# Reading a minibinder's interface with the GTPase Der

The target is an EngA-type G domain of Der, a GTPase involved in ribosome assembly, from Escherichia coli O9:H4. Its binding site consists mainly of helices and adjoining loops, where nonpolar side chains lie among charged ones.

Target sequence: PVVALVGRPNVGKSTLFNRLTRTRDALVADFPGLTRDRKYGRAEIEGREFICIDTGGIDGTEDGVETRMAEQSLLAIEEADVVLFMVDARAGLMPADEAIAKHLRSREKPTFLVANKTDGLDPDQAVVDFYSLGLGEIYPIAASHGRGVLSLLEHVLLPWMEDL

The starting binder, 66 residues with two helices: HESPREHKRRKRADRDEFAEELRRDLVGKRAEYAALKAKKRKSAAERERLRALEFEIALYELLVKR

This is the structural model for those sequences.
Amino acid sequence: PVVALVGRPNVGKSTLFNRLTRTRDALVADFPGLTRDRKYGRAEIEGREFICIDTGGIDGTEDGVETRMAEQSLLAIEEADVVLFMVDARAGLMPADEAIAKHLRSREKPTFLVANKTDGLDPDQAVVDFYSLGLGEIYPIAASHGRGVLSLLEHVLLPWMEDL
Amino acid sequence: HESPREHKRRKRADRDEFAEELRRDLVGKRAEYAALKAKKRKSAAERERLRALEFEIALYELLVKR
């Protein structure tokens, strides 16, 4: 299956992507039609492989990077079998989060809502506002330290993949 | 109990309402972007806000097109 990491710039998409694909060869720039705006990588949990898409891999100083990220996020949502929708628990709920969530719901795209950057926060309090996005259960992680990432894979993504 | 035609009509109405909300929000976002862009000196926080607005405006414009 294809798993897209989607969210506002700087929510930690690339950090999670790198952690998920660390032990596998990346499909770096070899995918036909690939632009530098999207990264594809192989990842694995308990012998089950999946393709991971990261739309936040180009955090440059170039003009128009944010515009291209928005475009690539919507394209990644169309391509994916499931979306890991990342929000920043430290920054809180933002207007772009609401717009992306509404889009995901209107497309009836399988989605798991992941609240990153929960290090040093009470995870229950940190995620309370994000329930308004209407995407159900919220999975707290700290991608930079790996906290919650294995649990997300083993208890959320893997069971979803096994039900396919 | 909603018929397939009623369901389709309701989804179209919801989509139209969503697009209208985004169009209203875009007015303020574009104004804020222009004001920040015109400043000669910007703090790090203001530069971050500009980048966030660029993403939000692009996203909203794409979503109103469907």

All structures and binding effects here are computed predictions, so experiments might show something different. Each variant is built on the current lead, the best design so far, and compared with it.

## The ends of the contact surface

Would L62F hurt how this binder sticks to the target?

Prediction: No, it likely has no real effect. Leu62, on the binder's second helix, rests against target Ala70, Glu71 and Leu74. Phenylalanine keeps those contacts and also reaches target Thr67. The site seems to accept a larger nonpolar group without rewarding it, and the starting design remains the lead.

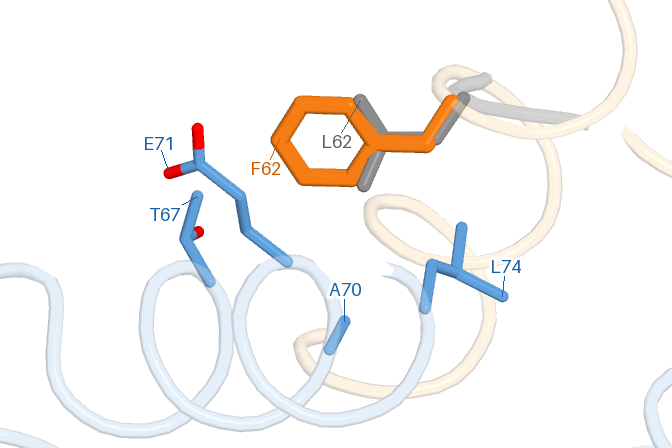
L62F beside target Thr67, Ala70, Glu71 and Leu74, with the old side chain gray, the new one orange and target residues blue. Each close-up shows one of several predicted models, with close polar atoms joined by dashes; a bond that most other predictions lack is treated as absent in the text.

Is the variant with E54G and R66Q a stronger binder than the current lead?

Prediction: Yes, it is modelled as stronger. Binder Glu54, on the second helix, hydrogen-bonds to target Thr67 but presses against target Glu66, another negative charge. Glycine gives up the bond and removes the repulsion. At the binder's tail, Arg66 has no lasting contact, whereas glutamine grazes target Leu74, His103 and Arg107. Charge relief is a plausible cause, though neither substitution is tested alone. Both are carried forward.

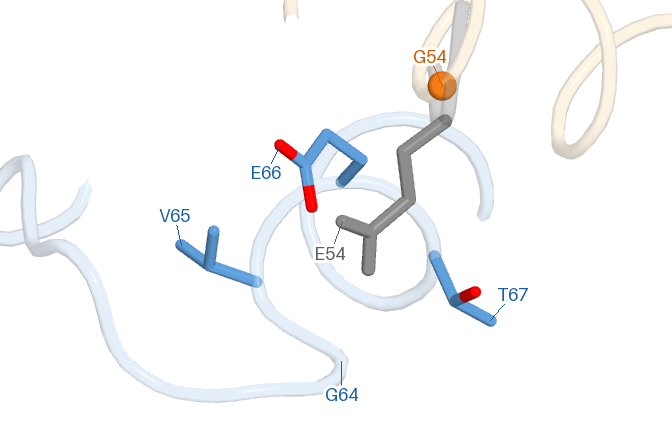
E54G beside target Gly64, Val65, Glu66 and Thr67.

## The first helix and the middle of the second

How do R15W, K29L and L50I alter the way the binder recognises the target?

Prediction: Recognition is expected to improve. Arg15, on the binder's first helix, has no stable partner, but tryptophan lies against target Lys102, His103 and Ser106. K29L removes a faint touch on target Pro95, binder position 50 stays out of contact, and binder Glu56 loses its packing against target Pro95 and Ala96. The broad indole ring suits a lysine's aliphatic stem and a histidine ring, which may explain the gain, although this variant cannot divide the credit. All three substitutions join the lead.

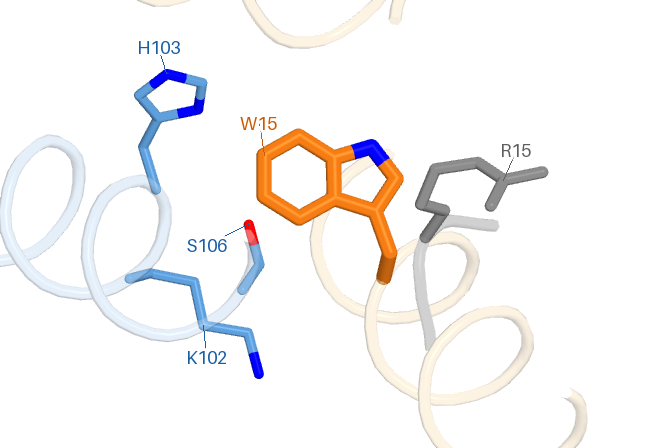
R15W beside target Lys102, His103 and Ser106.

Is the variant with R9E, K40P and E56Q a stronger or weaker binder than the current lead?

Prediction: Weaker, as modelled. Binder positions 9, in the first helix, and 40, in a loop, have no sustained target contact before or after. On the second helix, Glu56 skims target Pro95, and glutamine skims both that residue and target Ala96. These contacts do not explain the loss. Proline might strain the loop, but its effect is not isolated. The lead stands.

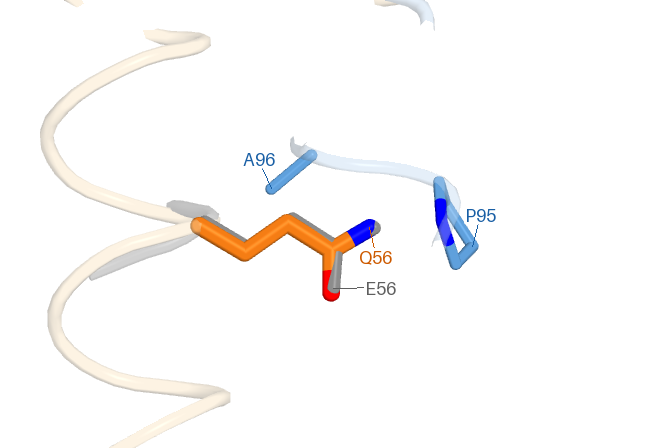
E56Q beside target Pro95 and Ala96.

Before K11R and A58G go on an order sheet, do they hurt binding?

Prediction: No, they should be essentially neutral. Lys11, on the binder's first helix, forms a salt bridge with target Glu108 and a hydrogen bond to the backbone of target Ser106. Arginine, also long and positive, does the same. On the second helix, Ala58 sits against target Thr67, while glycine only brushes target Thr67 and Ala70. New contacts elsewhere, including a hydrogen bond from binder Glu48 to target Asn10, bring no net gain. Neither substitution is kept.

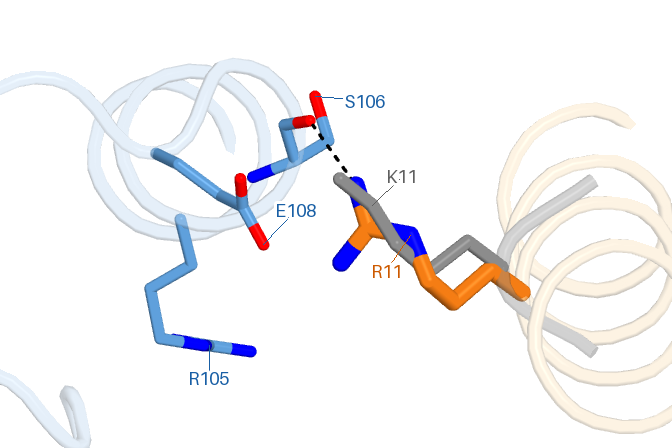
K11R beside target Arg105, Ser106 and Glu108.

Would A58G alone hurt how the binder sticks?

Prediction: No, little effect is expected. Removing the methyl group again loosens the contact with target Thr67. Elsewhere, binder Arg51 gains a salt bridge to target Glu66, while binder Gln66 loses the hydrogen bond it makes to target Arg107 in the current lead. The methyl appears dispensable, or these shifts offset its loss. The lead keeps alanine.

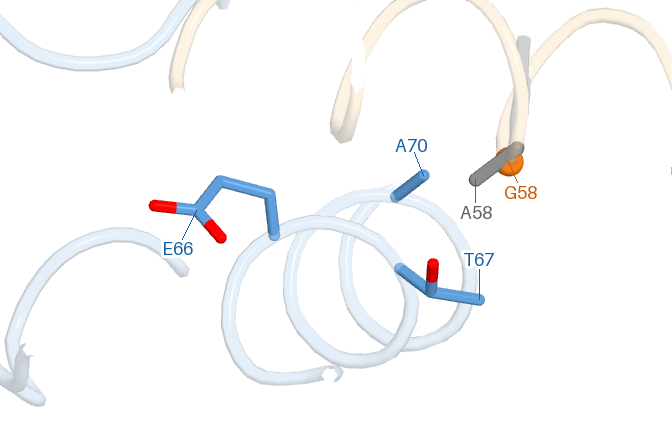
A58G beside target Glu66, Thr67 and Ala70.

Is the variant with W15S, F18E and Q66A a stronger binder than the current lead?

Prediction: No, it is computed to be far weaker. Serine loses the hold of binder Trp15 on target Lys102, His103 and Ser106. A turn along the same helix, Phe18 covers target Ala99 and Lys102, whereas glutamate scarcely reaches target Ser106. Alanine at the tail drops the hydrogen bond to target Arg107, and binder Lys11 loses its salt bridge. Stripping away aromatic packing probably outweighs a new salt bridge from binder Glu21 to target Lys102, though the individual costs are not separated here. The variant is set aside.

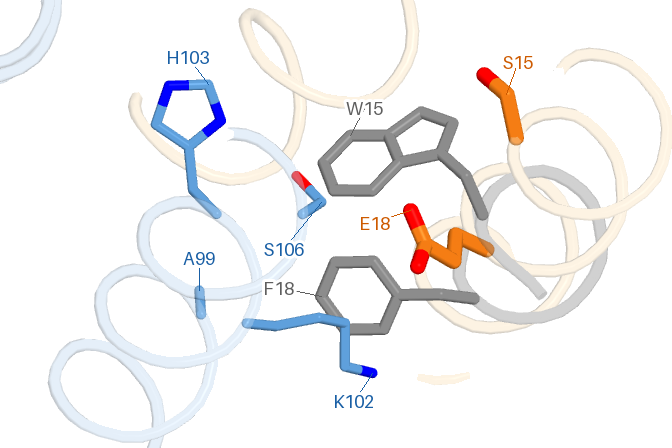
W15S and F18E beside target Ala99, Lys102, His103 and Ser106.

## Along the second helix

How does L62R alter the way the binder recognises the target?

Prediction: Modelled recognition worsens sharply. Binder Leu62 contacts target Ala70, Glu71 and Leu74. Arginine loses the first of these, keeps the others and adds a salt bridge to target Glu71. A likely explanation is that drawing a charged group out of water beside nonpolar surface costs more than the bridge returns. Leucine stays.

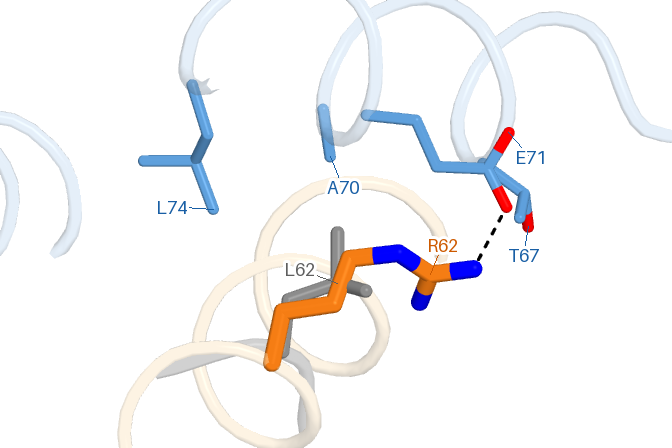
L62R beside target Thr67, Ala70, Glu71 and Leu74.

Is the G54A variant a stronger or weaker binder than the current lead?

Prediction: Neither, it is expected to be about on par. Binder Gly54 hardly meets target Glu66, while alanine settles against it without bringing back a negative charge. Either small, neutral residue seems acceptable, and the lead retains glycine.

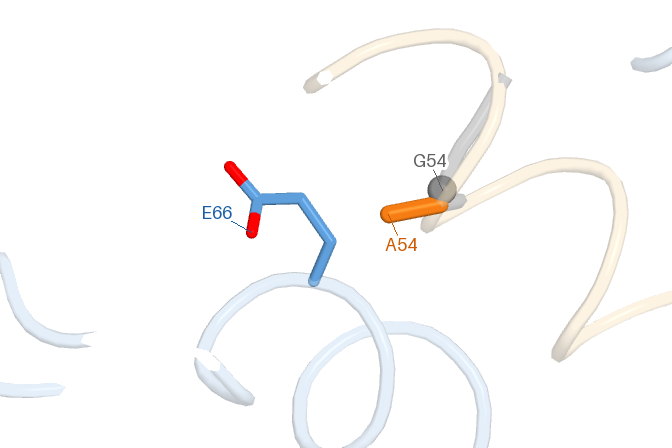
G54A beside target Glu66.

Before E56Q is ordered on its own, does it hurt binding?

Prediction: No, it is predicted to help slightly. Glutamate and glutamine at binder position 56 both just graze target Pro95, so contacts do not account for the difference. A neutral amide may be easier to place near the nonpolar proline ring. E56Q enters the lead, and the earlier loss in its company now points toward R9E, K40P or the combination.

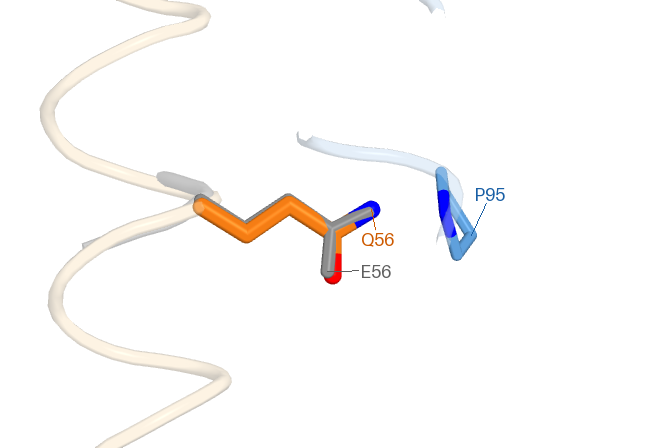
E56Q beside target Pro95.

Would R9A, G54A and L62G hurt how the binder sticks?

Prediction: No, the model suggests no real effect. Binder position 9 remains out of contact, and Ala54 only brushes target Glu66 and Thr67. Gly62 gives up leucine's packing, leaving a faint touch on target Leu74. New contacts from binder Lys11 to target Arg105 and Ser106, and from binder Arg51 to target Glu66, may compensate. This suggests that L62R suffers more from adding arginine than from removing leucine. The lead is unchanged.

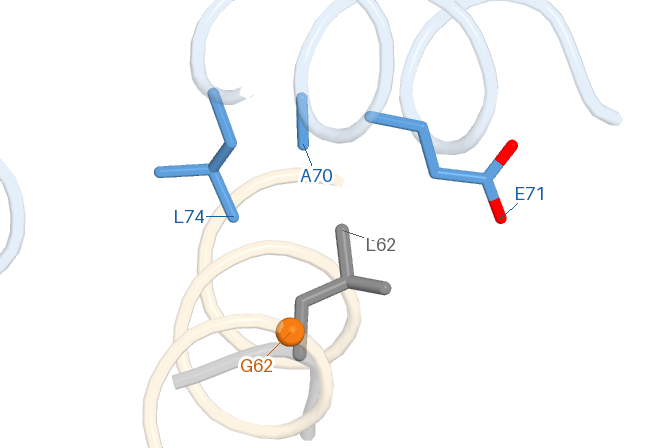
L62G beside target Ala70, Glu71 and Leu74.

## The connecting loop and the helix faces

Is the R41N variant a stronger binder than the current lead?

Prediction: No, it is modelled as equivalent. Binder position 41 lies in the loop between the helices, where neither arginine nor asparagine engages the target. Exchanging polar residues there plausibly matters little, and the substitution is not kept.

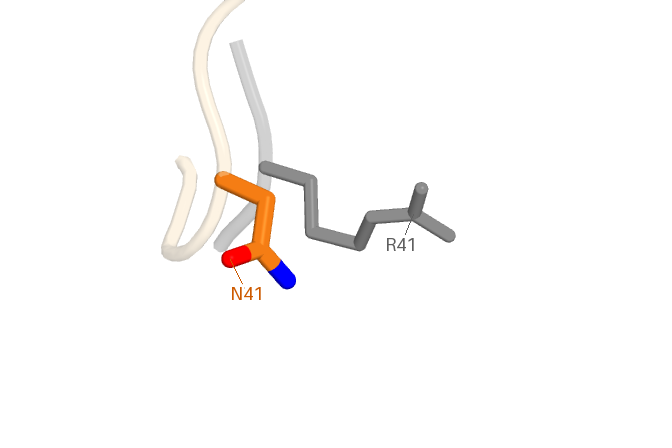
R41N, with no target residue near enough to be drawn.

How do A13E and D25K alter the way the binder recognises the target?

Prediction: Recognition should be essentially unchanged. Both positions are on the binder's first helix, and neither holds a target contact before or after. A salt bridge appears between binder Lys37 and target Asp63 without evident benefit, so the lead stands.

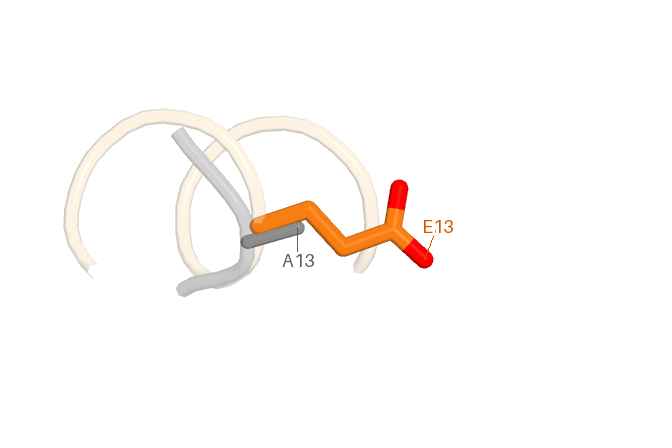
A13E, with no target residue close enough to show.

Is the variant with G54R and Y60T a stronger or weaker binder than the current lead?

Prediction: Much weaker, as computed. On the second helix, arginine leans on target Glu66, which glycine only grazes, but forms no salt bridge. Binder Tyr60 rests on target Ala99, and the shorter threonine loses that contact. Binder Phe18 also loses target Ala99, while binder Phe55 and Leu59 lose target Ala96. Tyrosine may support this whole nonpolar cluster, or the bulky arginine may displace it, and the pair cannot distinguish these explanations. Neither substitution is kept.

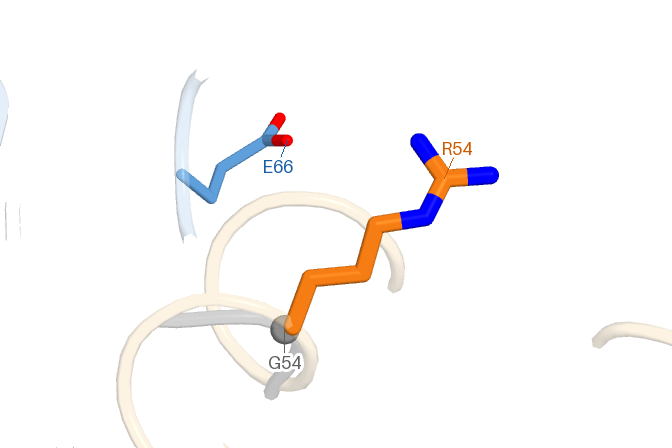
G54R beside target Glu66.

Before W15S alone goes on the order sheet, does it hurt binding?

Prediction: Yes, predicted binding suffers greatly. Binder Trp15 spans target Lys102, His103 and Ser106, and the small, polar serine keeps none of those contacts. With nothing else changing, the loss can be assigned to this position, most likely to the missing ring surface. The lead keeps tryptophan.

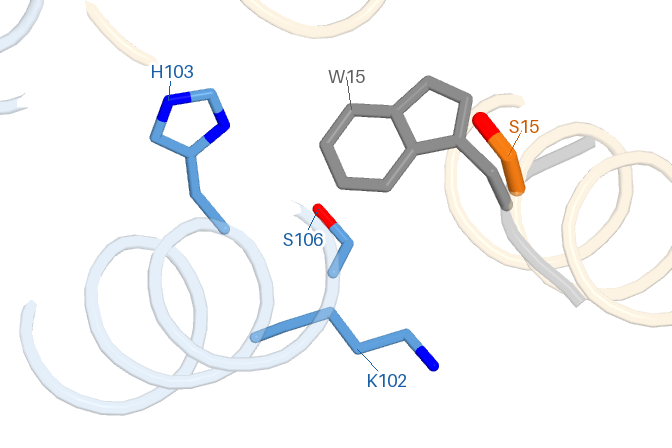
W15S beside target Lys102, His103 and Ser106.

## The whole interface

The best design overall carries R15W, K29L, L50I, E54G, E56Q and R66Q. It is predicted to bind far better than the start, and its interface is modelled with confidence.

Final sequence: HESPREHKRRKRADWDEFAEELRRDLVGLRAEYAALKAKKRKSAAERERIRALGFQIALYELLVKQ

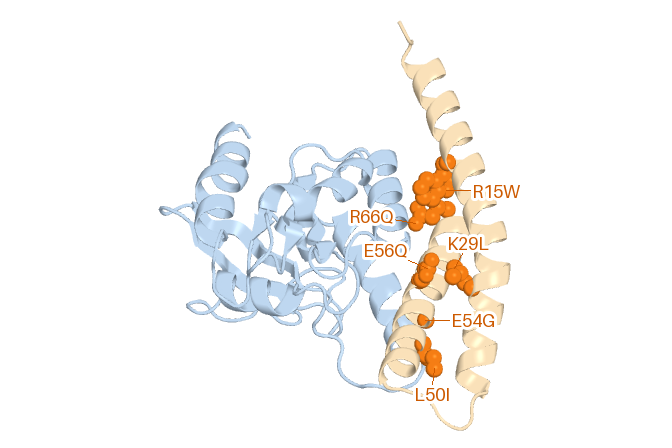
The final complex, with the target pale blue, the binder pale orange and side chains that differ from the start as orange spheres.

The predictions favor aromatic packing from the binder's first helix, most clearly Trp15 against target Lys102, His103 and Ser106, with binder Phe18 alongside. On the second helix, nonpolar Phe55, Leu59 and Leu63 cover the patch around target Ala70, Leu74, Ala96 and Ile100, although no variant tests them. Binder Phe18 and Tyr60 meet target Ala99 and look worth keeping, on evidence from combined substitutions only.

Around this core, the predictions favor a small, neutral residue at binder position 54 and, slightly, glutamine over glutamate at 56. Lysine or arginine at binder position 11 pairs with target Glu108, and binder Gln66 offers a hydrogen bond to target Arg107. Binder position 58 accepts alanine or glycine, and 62 tolerates uncharged residues of quite different sizes. The changes to avoid in the binder are arginine at 62, shrinking Trp15 to serine and, less certainly, removing Phe18 or Tyr60 or placing a negative charge beside target Glu66.